# Side-chain swaps in a minibinder against an NlpC/P60 domain

A tyrosine projects from a helix of the target, an NlpC/P60 domain-containing protein from Oscillospiraceae, amid a run of aliphatic side chains. The starting design, a 63-residue minibinder, laid two helices across this surface and the neighbouring loops. All structures were modelled, and each effect described here reflects a computed assessment of the interface rather than a measurement.

Target sequence: MDVEITDAVRKNVTEIYTKTSGGGDTFSGGYLRGDGTSIELDISAFTDPTTKNNLDLVTYAENAWKNGWGYVWGTCGWVLTDSLFASKLAQYPDGVGNYEDFIRENWLDGRTTDCVGLIKGYGWLDTETMSIGYGINDMPDVGADQMYNNATVKGSMSTMPDNPGLAVWHEGHIGVYIGNGEVIEAMGTKYGVVKTQLSERSWTAWLQVPYINYISESEVTS

Starting binder: QNLSPEEKEKKFQEMMKQFEKFKEQFLEEIEELMGGTPLDKDERMEYEDKAFILFKKAYDAAQ

Each variant was compared with the reference, the best design up to that point. Swapped residues always belong to the binder.

## Glu46 to Asn and Lys50 to Thr

In the second helix, Glu46 formed a salt bridge with target Lys190 and a hydrogen bond with Tyr191. Lys50 touched target Ile16 and Phe27 and bonded to Thr20 and Asp25. The variant came out far behind in the prediction. Asn46 only touched target Tyr191, and Thr50 only Ile16, suggesting that the shorter side chains could not sustain the polar network.

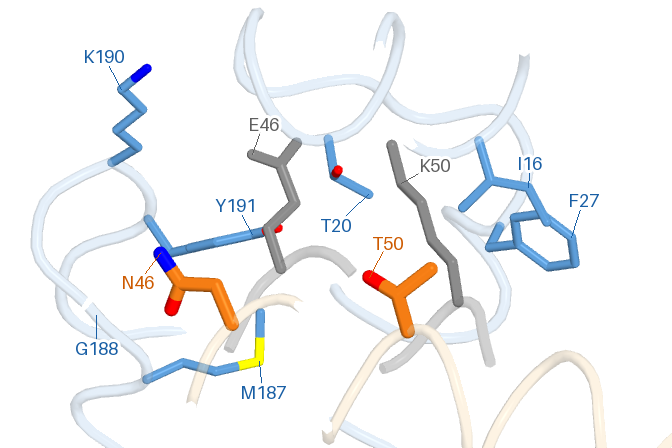
Glu46 to Asn and Lys50 to Thr near target Ile16, Lys190 and Tyr191, with old side chains gray, new ones orange and target residues blue. These views use one predicted model apiece and draw its polar contacts as dashes; the discussion ignores those that don't recur across predictions.

## Glu9 to Asn and Phe22 to Trp

In the first helix, Glu9 hydrogen-bonded to target Ser156 and Ser158, while Phe22 lay against target Val3, Ile5 and Val9. Together the swaps were predicted to destabilize the complex greatly. Asn9 kept the serine bonds, but Trp22 lost target Val3. The larger ring may have fitted poorly, although neither swap was tested alone.

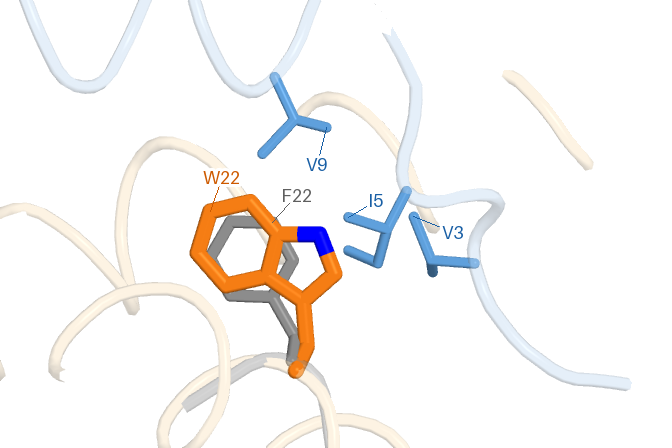
Phe22 to Trp beside target Val3, Ile5 and Val9.

## Phe22 to His

This swap replaced only the ring covering target Val3, Ile5 and Val9. It ranked lower. His22 kept target Ile5 and hydrogen-bonded to Thr6, but left both valines. The polar bonds apparently did not repay the lost hydrophobic contact.

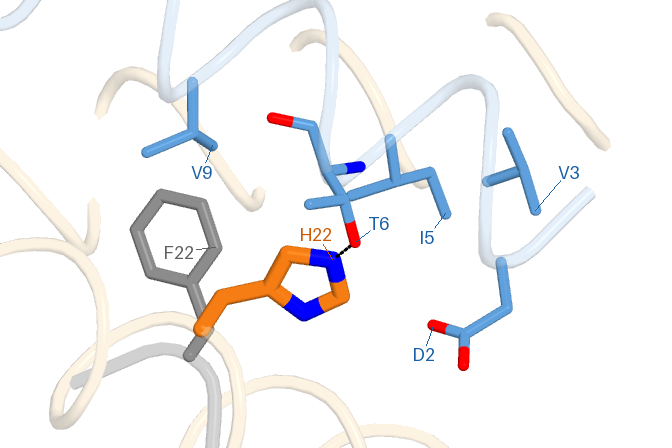
Phe22 to His near target Val3, Ile5, Thr6 and Val9.

## Met16 to Tyr and Leu33 to Tyr

Along the first helix, Met16 touched target Ser202 and Leu33 touched target Tyr17. The result was a predicted loss. The new Tyr16 met target Thr204 instead, and Tyr33 stayed on target Tyr17, which binder Ile30 no longer reached. The added bulk may have disturbed the helix's fit.

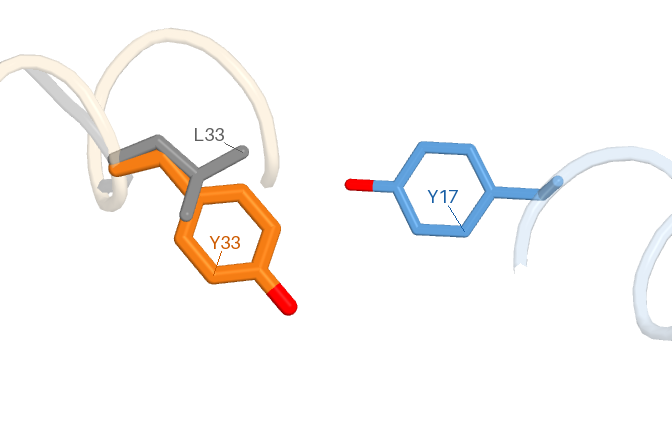
Leu33 to Tyr beside target Tyr17, with the old binder laid onto the new pose.

## Phe12 to Thr

Phe12, early in the first helix, rested on target Met157, Ser158 and Thr204. Its replacement was expected to hurt badly. The binder could no longer be placed reliably, suggesting that the ring was an anchor for which a small polar residue could not substitute.

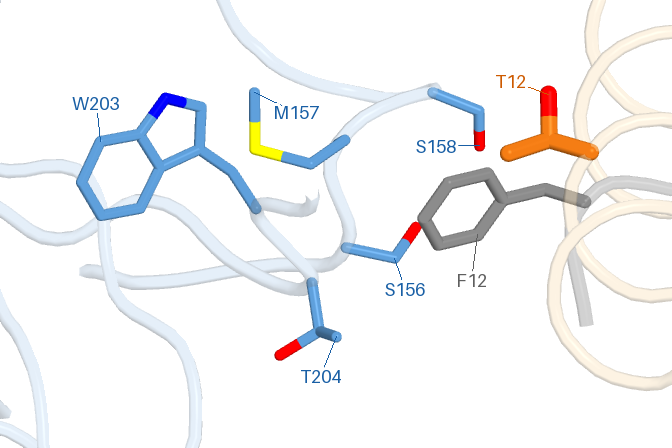
Phe12 to Thr near target Met157, Ser158 and Thr204.

## Met34 to Asn and Asp49 to Ser

Met34, at the end of the first helix, touched target Tyr17. Asp49, in the second, bonded to target Tyr31 and formed a salt bridge with Arg201. This variant came out ahead in the prediction and became the reference. Asn34 added a hydrogen bond to target Tyr17, and Ser49 hydrogen-bonded to Arg201. Neutral polar groups seemed to suit these sites, though either swap could have supplied the gain.

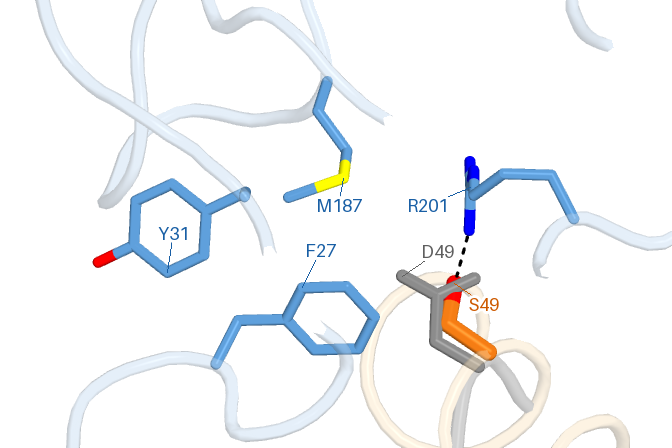
Asp49 to Ser near target Phe27, Tyr31 and Arg201.

## Phe22 to Tyr and Glu48 to Phe

Phe22 still covered the target's N-terminal hydrophobic patch, whereas Glu48 had no lasting partner. The pair ranked much lower. Phe48 also found no partner, and Tyr22 traded target Val3 and Val9 for hydrogen bonds to Thr6 and the Asp2 backbone. As with histidine, a polar group may have drawn the ring off the patch, but Phe48 could have contributed.

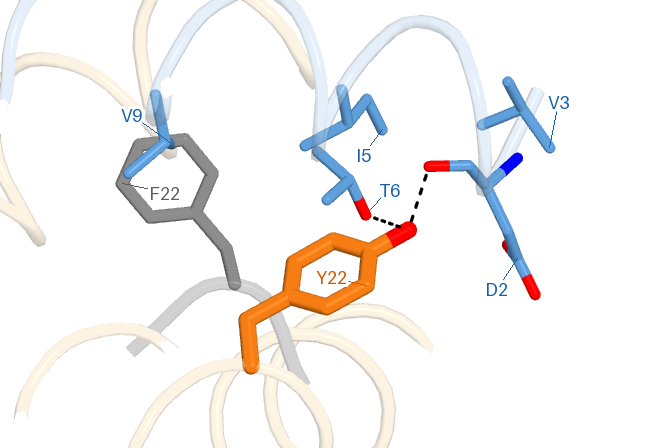
Phe22 to Tyr near target Asp2, Val3, Ile5, Thr6 and Val9.

## Asp40 to Asn and Lys41 to His

Asp40, in the connecting loop, hydrogen-bonded to target Tyr99, and Lys41 leaned on target Trp73. The prediction was essentially unchanged, and the swaps were not kept. Asn40 merely grazed target Asn98 and Tyr99, while His41 stayed on Trp73, joined by binder Asp42. This edge appeared tolerant.

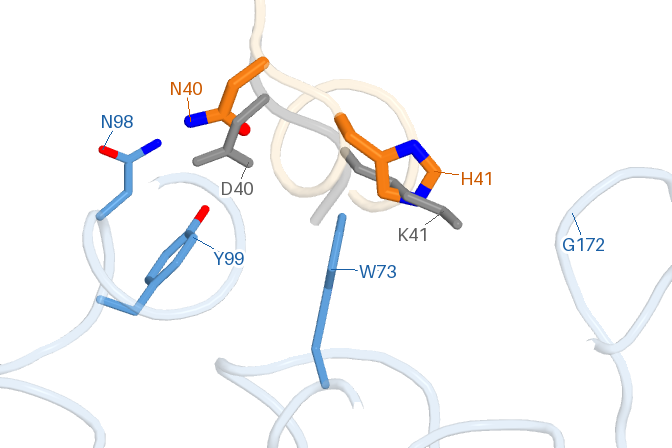
Asp40 to Asn and Lys41 to His near target Trp73, Asn98 and Tyr99.

## Phe52 to Lys

Phe52, in the second helix, lay along target Glu200, Arg201 and Ser202. A large predicted loss followed the swap. No dependable binding arrangement emerged, probably because a flexible, charged chain could not replace the ring's flat surface.

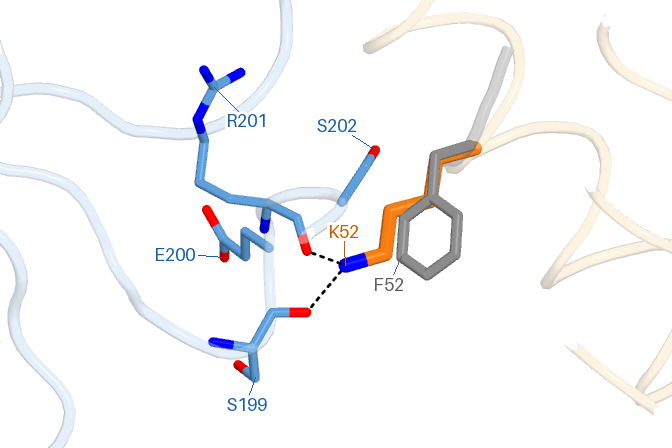
Phe52 to Lys beside target Glu200, Arg201 and Ser202.

## Ala62 to Gln

Near the binder's C-terminus, Ala62 had no persistent contact in the reference. The variant ranked about level and was set aside. Gln62 only brushed target Met1, Asp2 and Val3, apparently too lightly to matter.

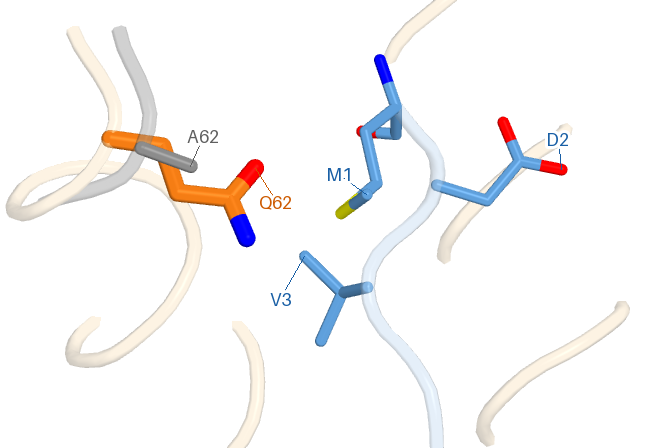
Ala62 to Gln near target Met1, Asp2 and Val3.

## Glu20 to Lys

Glu20, in the first helix, made no steady contact with the target. Reversing its charge was predicted to stabilize the complex, and the swap was carried forward. Lys20 made none either, so contacts did not explain the gain. A longer-range attraction to the acidic target was one possibility.

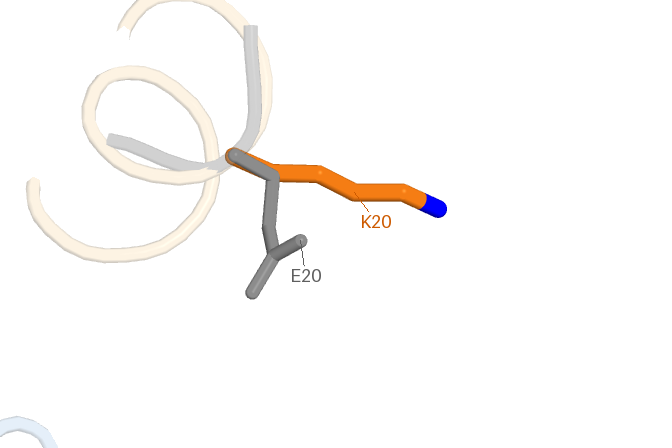
Glu20 to Lys, with no target residue close enough to be drawn.

## Lys50 to Glu

By this stage, Lys50 touched target Ile16 and hydrogen-bonded to Thr20. The variant ranked higher and became the reference. Glu50 kept target Ile16, reached Phe27, and hydrogen-bonded to both the side chain and backbone of Ser28. A carboxylate can accept bonds from a hydroxyl and a backbone amide, as lysine cannot, which plausibly explained the gain.

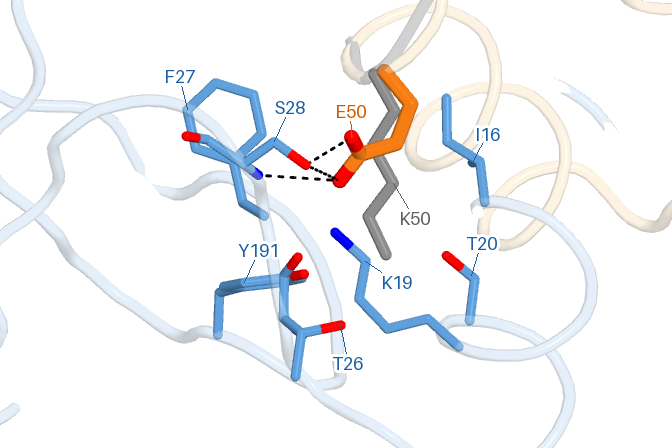
Lys50 to Glu near target Ile16, Thr20, Phe27 and Ser28.

## Glu50 to Asp

This swap shortened the acid that spanned target Ile16, Phe27 and Ser28. It was expected to hurt substantially. Asp50 retained target Ile16 and the Ser28 backbone bond but lost Phe27 and the serine side chain. Binder Glu46 also lost its salt bridge with target Lys190. Reach evidently mattered as well as charge.

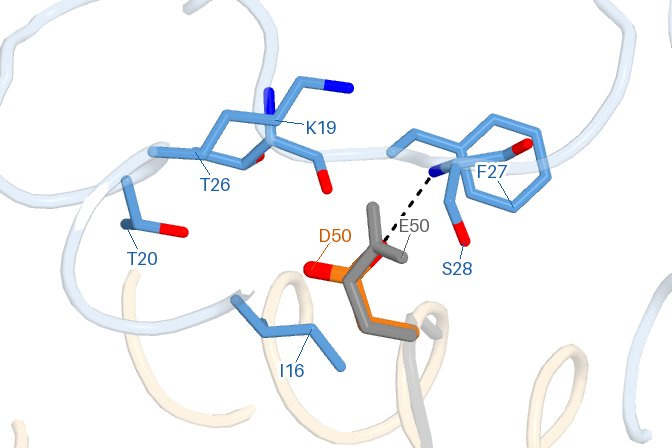
Glu50 to Asp near target Ile16, Phe27 and Ser28.

## Ser49 to Asp

Ser49 touched target Phe27 and hydrogen-bonded to Arg201. Restoring the original aspartate put the design far behind in the prediction. Asp49 regained its bond to target Tyr31 and salt bridge with Arg201 but lost Phe27. This isolated a preference for serine, at least beside Glu50. Burying a charge, or placing it next to another acid, may have cost more than the salt bridge returned.

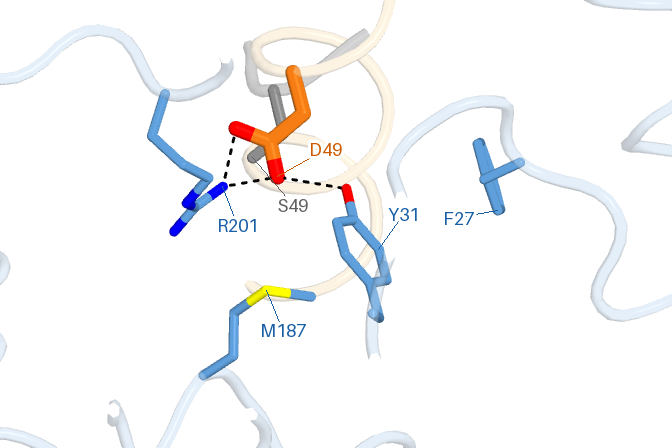
Ser49 to Asp near target Phe27, Tyr31 and Arg201.

## Glu9 to Met and Phe12 to Leu

Glu9 bonded to target Ser156 and Ser158, next to where Phe12 covered Met157 and Thr204. The variant ranked far lower. Neither new residue held a steady contact, so hydrophobic character alone seemed insufficient to secure this end of the helix.

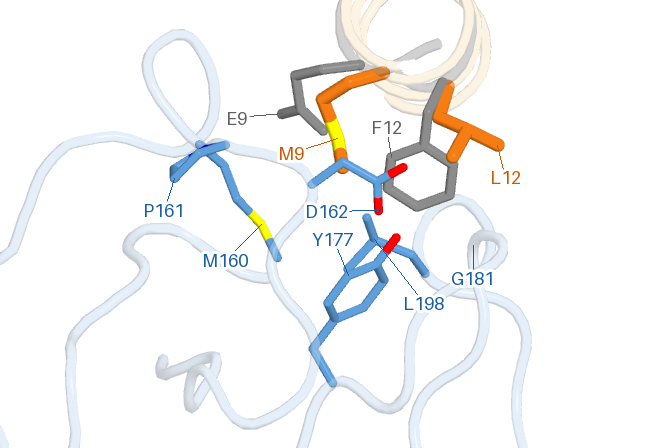
Glu9 to Met and Phe12 to Leu with target Met160, Pro161, Asp162 and Tyr177, the old binder laid onto the new pose.

## Ser49 to Phe and Phe52 to Leu

Ser49 and Phe52 both contacted target Arg201, with Phe52 also covering Glu200 and Ser202. The combination was predicted to destabilize the complex severely. The modelling found no trustworthy placement. Crowding at position 49, loss of the ring at 52, or both could have been responsible.

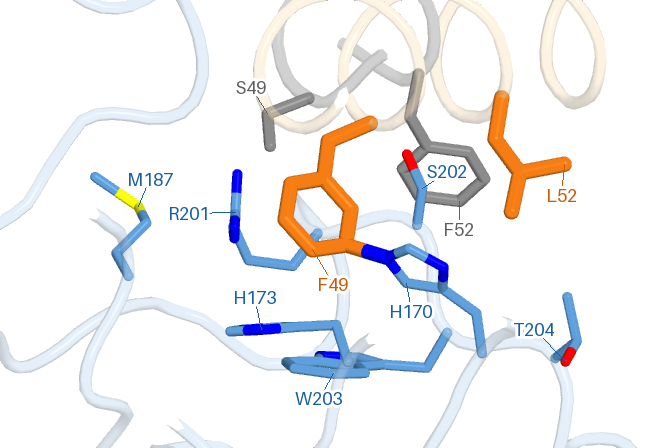
Ser49 to Phe and Phe52 to Leu near target Met187, Arg201 and Ser202.

## The final design

The best design carried Glu20 to Lys, Met34 to Asn, Asp49 to Ser and Lys50 to Glu. It ranked far higher than the start, with a confidently predicted interface.

Final binder: QNLSPEEKEKKFQEMMKQFKKFKEQFLEEIEELNGGTPLDKDERMEYESEAFILFKKAYDAAQ

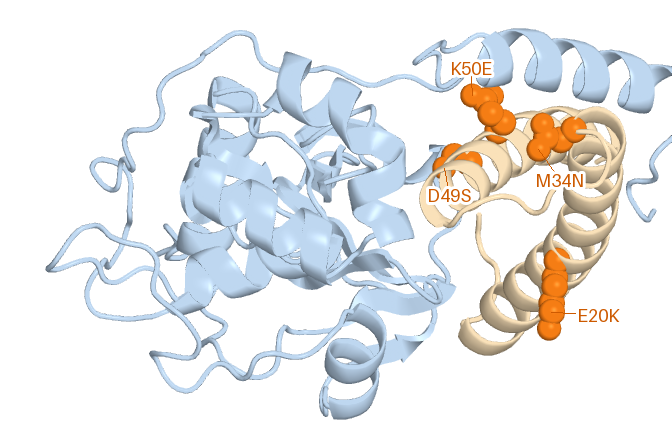
The final complex, with the target pale blue, the binder pale orange and the side chains that differ from the start as orange spheres.

## What the predictions favor

The predictions favored three binder phenylalanines: Phe12 on target Met157 and Thr204, Phe22 on target Val3, Ile5 and Val9, and Phe52 along target Glu200 to Ser202. Every variant replacing one ranked lower, even with another aromatic at position 22, although several carried a second swap.

Between these anchors, the target appeared to want closely fitted polar groups: a small, neutral serine at binder position 49 facing target Arg201, and a glutamate at 50 long enough to engage target Ser28 fully. Lys20 was favored without a clear structural reason. Asn34 against target Tyr17 and Glu46 against target Lys190 were retained, but neither was tested alone. Binder positions 40, 41 and 62 tolerated the swaps tried.

On these predictions, a design should avoid aspartate at 49 or 50, paired tyrosines at 16 and 33, and giving up a well-seated phenylalanine for extra hydrogen bonds.